Designing an antibody Fv against a bacterial UPF0033 domain-containing protein

The site on this bacterial UPF0033 domain-containing protein is largely helical and mixes nonpolar side chains with charged ones. An antibody must cover the greasy surface while compensating the arginines and glutamates for any water it displaces. Every structure and outcome here is computed, and none comes from a binding measurement.

The target sequence is: MDIRAHVCPMTWVRVKLALERVDSGALLEVLLRGDEPLRNIPRSAAGEGHELVSSGPGHADGEHRLVLRKKR

The starting Fv is: VH: QVQLVQSGAEVKKPGSSVKVSCKASGGTISDYLLHWVRQAPGQGLEWMGEIYPAYGATDYNQRFKGRVTITADESTSTAYMELSSLRSEDTAVYYCARGPEETGWLALEIWGQGTLVTVSS VL: DIVMTQTPLSLSVTPGQPASISCRSSQSLLDTIGYNELHWYLQKPGQSPQLLIYEASNRASGVPDRFSGSGSGTDFTLKISRVEAEDVGVYYCMQSLQLPETFGQGTKLEIK

Here is the predicted structure of the unmutated complex.
């Protein structure tokens, strides 16, 4: 999913709503922009019991790609 | 069953502001996206913005260039939309709408009855 | 902005006959999870819009089974297998993939 157009806290809200739509243990890929969502989304996801599986660069400078796993 | 009840019709002068309320009965607004959509007479639907009240998170249609402000009061289960610097083109019915009971959907499942705002000199 | 184009803009149907409405988007509405972020609404005369179909093909609660949605990506269709008098109104498609969320122009359905 692409959240580059959102700013916190809507960035996390959009990811949270997407995670509610997937099955237990499924993966969600997230494309984001900026340091704040890069720190906040893994932290907020962990706070709800989800897992950060990977983190890496996105398409351009300042963009990032995360993979989250929905909690069991 | 949840219902969204909006405030009554308003007549406004150009340059003023309007604040429309949207109260949920039989349910809550805190953990749902709540949207505002307007419809000018004889025209289609235009999305204005959204709020997720539990986090105070908002998104706006940039077409309104900061003239729209969406807020919520979780204690009264009421959302508000304020549109400033009114123009005659802002004459429309303003709807609030809430996401589905199943979270994670982006569809507009529950709609208020609409509030007519007339802007005339 | 994603542009949503409905055809036809007006439709006149004999009761009991089928109807079909097309919605095309300027970009794919398929999200990375695999859902089409395309929804259909009916606005009956003098009423608020009501949700008919969500995520291209799922009927909302209380919507009769004569309504069905299909399509993926950029091309979507709403079908009414047998039009009834209560189906009169304006039908809108809406995308929720990107901000701003956008609607089609609407398709007015009338009884012939």

Numbering runs sequentially along each chain, without an antibody scheme. Antibody residues carry a VH or VL label, and unlabelled residues belong to the target. Each candidate is made from the working design, the best so far, and compared with it.

The first candidate combines VH Y55E, A57I and G104Q. In CDR-H2, VH Tyr55 lies against Pro9, Trp12 and Val13, and VH Ala57 against Pro9 and Met10. In CDR-H3, the VH Gly104 backbone hydrogen-bonds to Arg21. Predicted binding is weaker. No reliable pose emerges, so contacts cannot explain the loss.

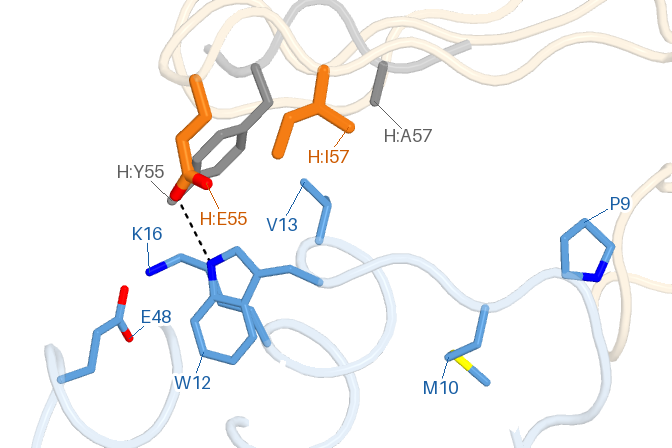
VH Y55E and A57I near Pro9, Met10, Trp12 and Val13, with old side chains gray, new ones orange and target residues blue. Dashes in these pictures mark polar contacts in a single prediction; the text counts only contacts that most of the models share.

Next come VH D59S, VL D31I and VL I33W. VH Asp59 hydrogen-bonds to His6 and touches Met10; in CDR-L1, VL Asp31 forms a salt bridge with Arg21, and VL Ile33 rests on Ala18, Val22 and Leu28. Predicted affinity falls. The serine keeps only the His6 bond, the new isoleucine grazes Arg21, and the tryptophan leaves Ala18 and reaches Ala26 and Leu27. Losing the salt bridge and the neighbouring VL Thr32 bond to Met1 may outweigh that reach.

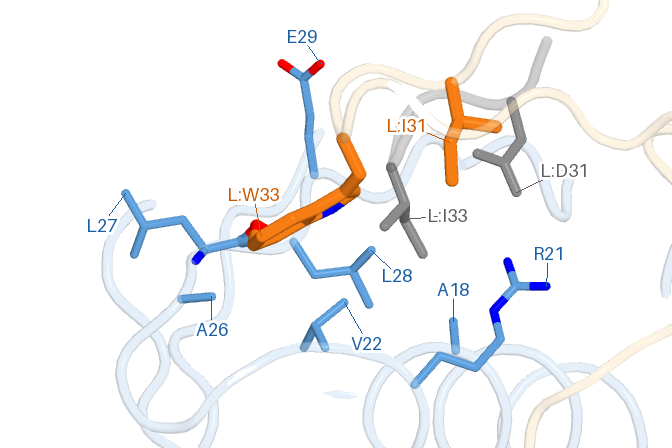
VL I33W and D31I with Ala18, Arg21, Val22, Leu27 and Leu28.

VH A57M and G104A enlarge the alanine beside Pro9 and Met10 and the glycine bonded to Arg21. The pair is expected to reduce affinity. The pose is too uncertain to suggest why.

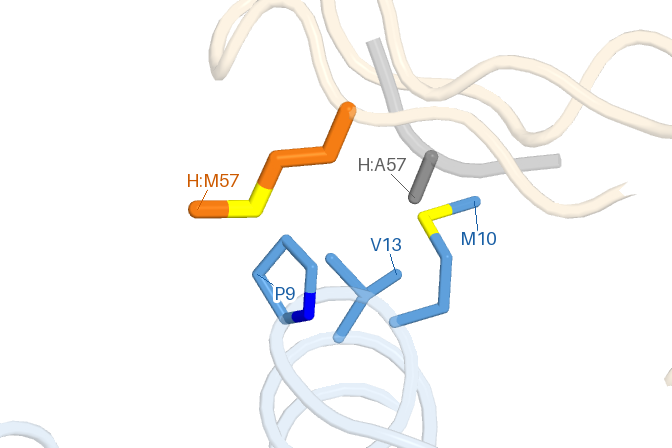
VH A57M with Pro9, Met10 and Val13.

VH W105V replaces a CDR-H3 tryptophan that grazes Arg21, while VL L99T replaces a CDR-L3 leucine resting on His6. Predicted binding is much stronger, and this becomes the working design. The valine only brushes Arg21, and the threonine His6 and Arg14. VH Thr103 gains packing against Glu20, but VH Glu50 and Asp59 loosen from Met10 and the VH Gly104 bond disappears. These contacts do not readily explain the gain, and neither mutation can take sole credit.

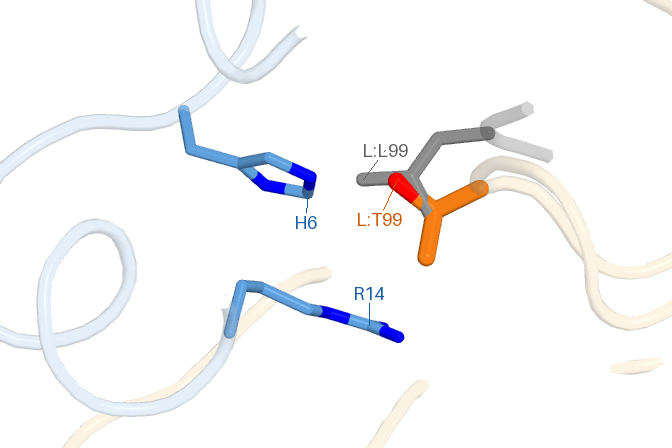
VL L99T with His6 and Arg14.

VH D59E lengthens a CDR-H2 aspartate that now hardly reaches His6 and Met10. Predicted affinity rises, and the mutation is kept. The glutamate hydrogen-bonds to His6 and lies against Met10, suggesting that one extra methylene closes the gap while preserving the charge.

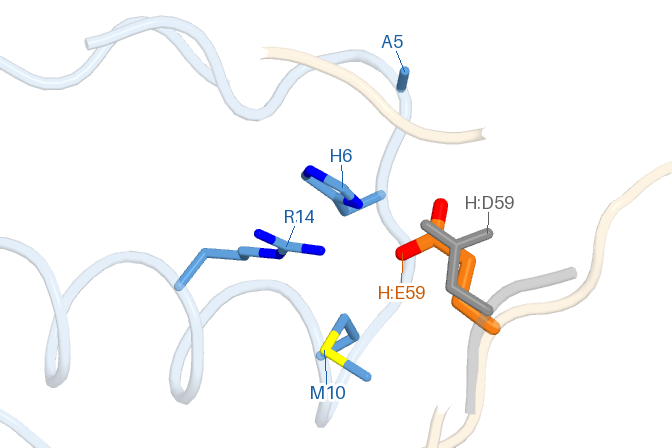
VH D59E with His6, Met10 and Arg14.

VH A57F puts a ring where a methyl group meets Pro9 and Met10. Predicted affinity falls sharply. The pose shifts and the phenylalanine settles on Val13. Although some contacts form elsewhere, VH Leu33 loses Met10, VH Tyr55 loses Pro9, and VH Glu59 loses its His6 bond. The ring probably cannot fit the original space.

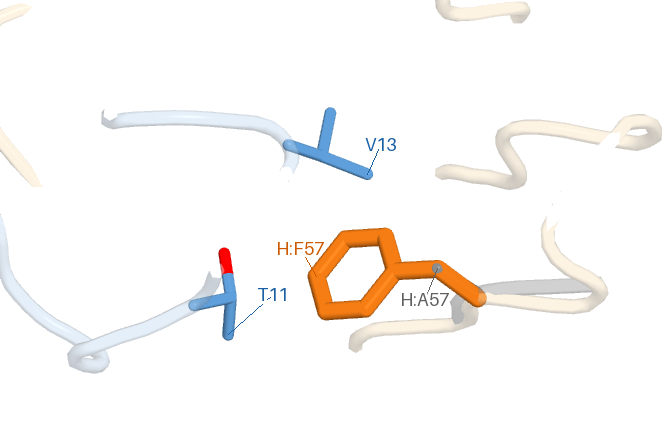
VH A57F with Thr11 and Val13, the old binder laid onto the new pose.

Another candidate pairs VH A57V, at the same Pro9 and Met10 contact, with VH E50Q, which neutralizes a salt-bridge partner of Arg14. Predicted binding is far weaker. The valine retains both contacts, whereas the glutamine only skims Met10 and Arg14. The missing charge pair is a likely cause, though the branched valine may contribute.

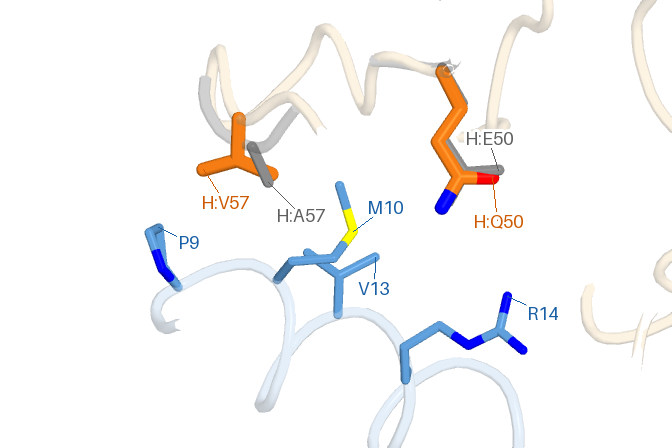
VH A57V and E50Q with Pro9, Met10 and Arg14.

VL E101W changes a CDR-L3 glutamate that initially paired with Arg14 but has no stable target contact in the working design. Predicted affinity is essentially unchanged, and the mutation is not kept. The tryptophan scarcely meets Arg14, and VH Thr103 loses its Glu20 hydrogen bond. The mutated position appears to contribute little here.

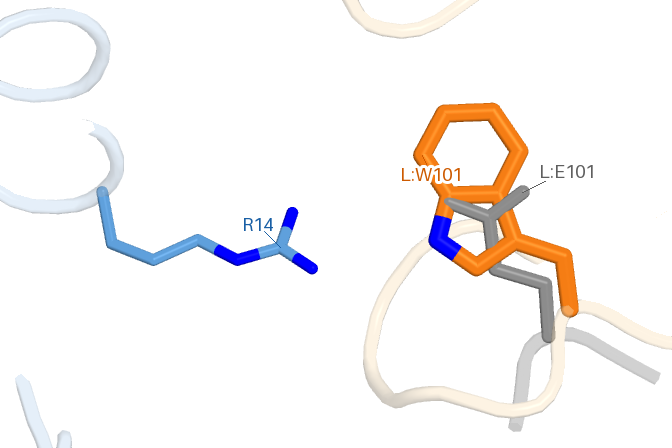
VL E101W with Arg14.

VH A57L places an aliphatic side chain at the alanine's contact with Pro9 and Met10. This is expected to reduce affinity greatly. The leucine holds only Pro9, VH Tyr55 loses Pro9 and a hydrogen bond to Trp12, and VH Glu59 loses its His6 bond. As with phenylalanine, bulk seems to dislodge the neighbours.

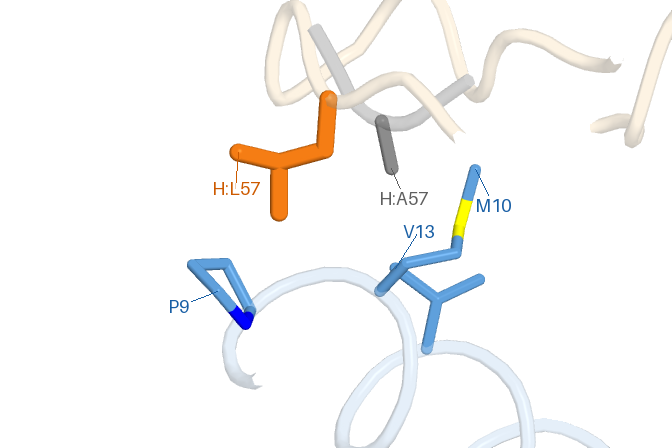
VH A57L with Pro9, Met10 and Val13.

VH G104W replaces a glycine now in faint contact with Leu17, Glu20 and Arg21. Predicted binding is much weaker. The tryptophan lies against Glu20 and Arg21, but VH Tyr55 again loses Pro9 and its Trp12 bond. Filling space beside one loop may unseat another.

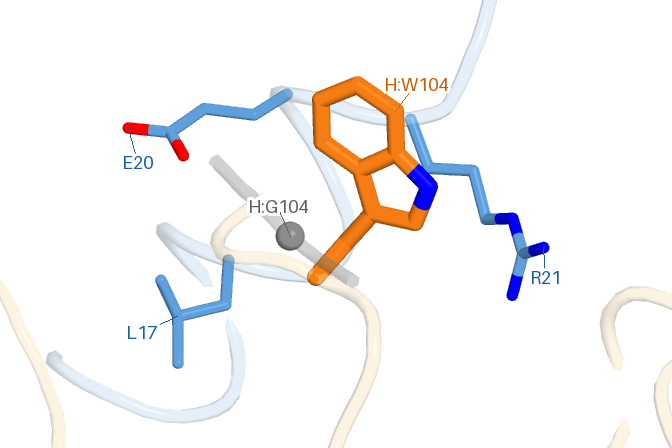
VH G104W with Leu17, Glu20 and Arg21.

VH E59T shortens the residue contacting His6 and Met10, and VH V105W restores tryptophan where valine brushes Arg21. Predicted affinity falls steeply. Both new residues make only glancing contact, although VL Asp31 and Glu37 regain salt bridges to Arg21. The result fits a need for reach at VH position 59, but the tryptophan may share the blame.

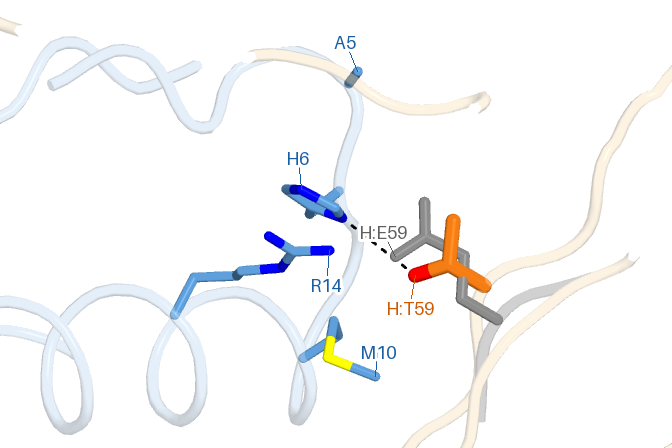
VH E59T with His6, Met10 and Arg14.

VH E102R reverses a charge at the fringe of Arg21, while VL T99A trims a threonine lightly touching His6 and Arg14. Together they are expected to reduce affinity. The alanine just reaches His6, and the new arginine sits close to Arg21, where repulsion between like charges is a plausible cost.

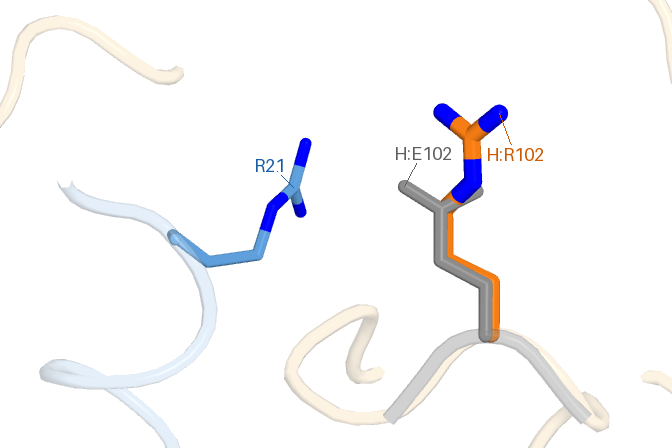
VH E102R with Arg21.

VH V105D substitutes an acid for the valine that brushes Arg21. Predicted binding is far weaker. The aspartate forms no salt bridge itself; VL Asp31 and Glu37 gain them, while VL Ile33 loses contact with Arg21. The contacts leave the cause unclear, though another carboxylate near these acids may be costly.

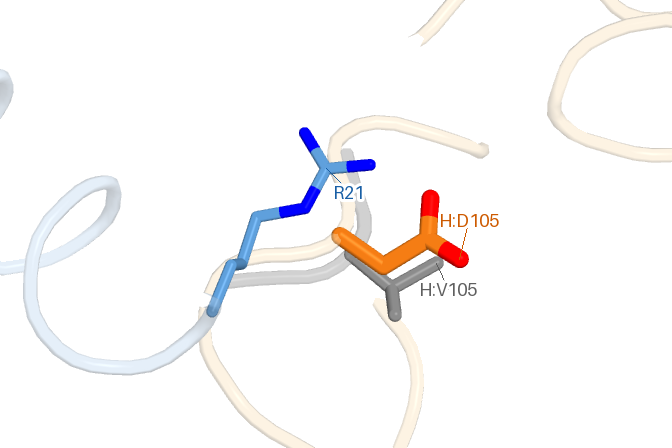
VH V105D with Arg21.

VH T103K, VL Y35F and VL E101T arrive together. VH Thr103 hydrogen-bonds to Glu20, VL Tyr35 both lies against and hydrogen-bonds to Arg21, and VL Glu101 has no lasting partner. Predicted affinity rises, and all three enter the working design. The lysine packs against Glu20, the phenylalanine stays on Arg21, and the threonine remains unengaged. Lysine's charge may complement Glu20, but no salt bridge is modelled and its effect is not isolated.

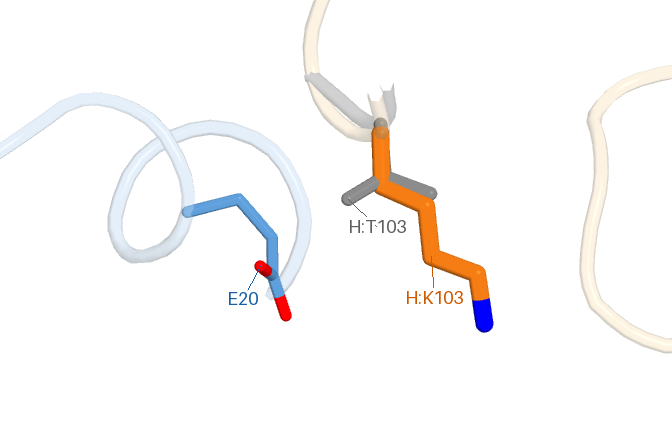
VH T103K with Glu20.

VH K103T and VL T99L revert the lysine on Glu20 and the threonine near His6 and Arg14. Predicted binding is weaker. The original Glu20 hydrogen bond and His6 packing both return, so the restored contacts apparently do not repay what one or both reversions cost.

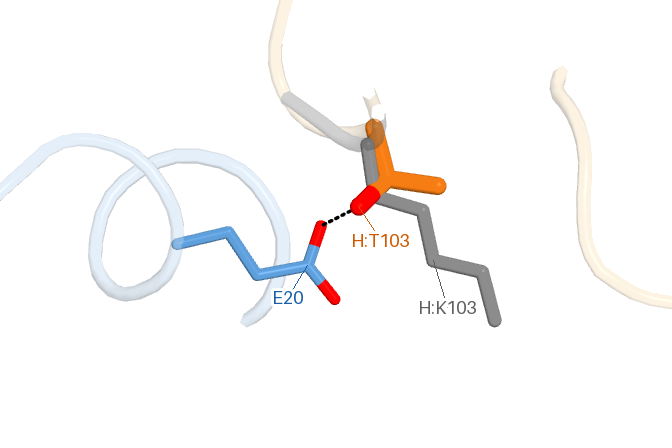
VH K103T with Glu20.

VH E50I removes an acid that touches Met10 and pairs with Arg14, while VL I33E puts an acid where isoleucine covers Ala18, Val22 and Leu28. Predicted affinity falls. VH Ile50 keeps only Met10, and VL Glu33 bonds to the Met1 backbone but retains just Leu28 of its patch. Each mutation plausibly mismatches the local chemistry.

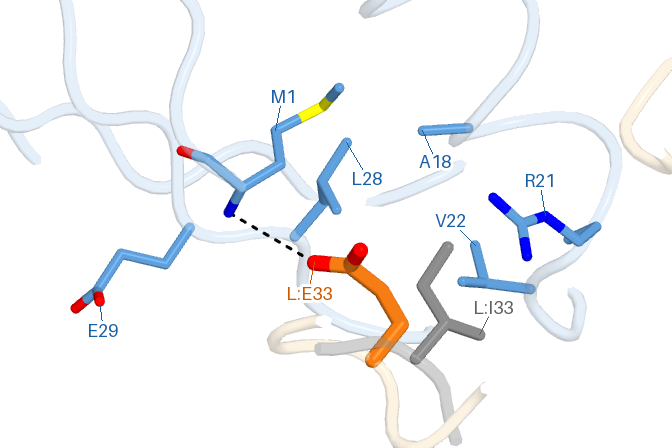
VL I33E with Met1, Ala18, Val22 and Leu28.

VH E50I, again replacing the partner of Met10 and Arg14, is joined by VH Y55S, at a tyrosine that spans Pro9, Trp12, Val13 and Lys16 and hydrogen-bonds to Trp12. The combination is expected to reduce affinity. The isoleucine touches Met10 without the salt bridge, and the serine hardly reaches Pro9 and Val13. Both losses probably matter.

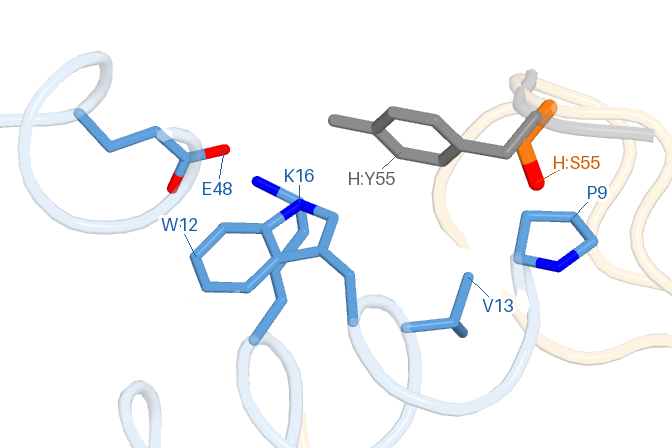
VH Y55S with Pro9, Trp12, Val13 and Lys16.

The best design overall carries VH D59E, T103K and W105V with VL Y35F, L99T and E101T. Its predicted binding is much stronger than that of the starting Fv, and its interface is modelled with confidence.

Its sequence is: VH: QVQLVQSGAEVKKPGSSVKVSCKASGGTISDYLLHWVRQAPGQGLEWMGEIYPAYGATEYNQRFKGRVTITADESTSTAYMELSSLRSEDTAVYYCARGPEEKGVLALEIWGQGTLVTVSS VL: DIVMTQTPLSLSVTPGQPASISCRSSQSLLDTIGFNELHWYLQKPGQSPQLLIYEASNRASGVPDRFSGSGSGTDFTLKISRVEAEDVGVYYCMQSLQTPTTFGQGTKLEIK

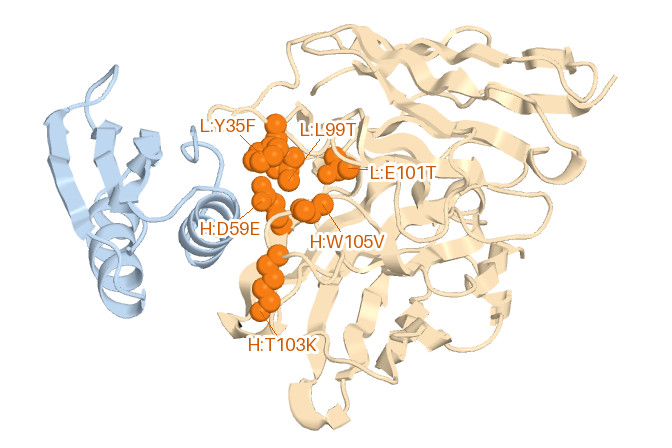
The final complex, with the target pale blue, the binder pale orange and side chains that differ from the start as orange spheres.

Against this target, the predictions favor nonpolar cover for Pro9, Met10, Trp12, Val13 and Leu17, supplied by VH Leu33, Tyr52, Tyr55 and a small Ala57. They favor glutamate at VH position 50 to pair with Arg14 and at VH position 59 to reach His6. On the other side, hydrophobic VL Ile33 covers Ala18, Val22 and Leu28, VL Thr32 bonds to Met1, and aromatic VL Phe35 and acidic VL Glu55 hold Arg21. VH Lys103 beside Glu20, VH Val105 and VL Thr99 are also preferred, though mostly on evidence from combined mutations.

The predictions disfavor bulk at VH positions 57 and 104, aspartate at VH position 105 and, less certainly, positive charge beside Arg21. A new contact is seldom expected to help if it disturbs the fit of CDR-H2 around His6, Pro9 and Met10.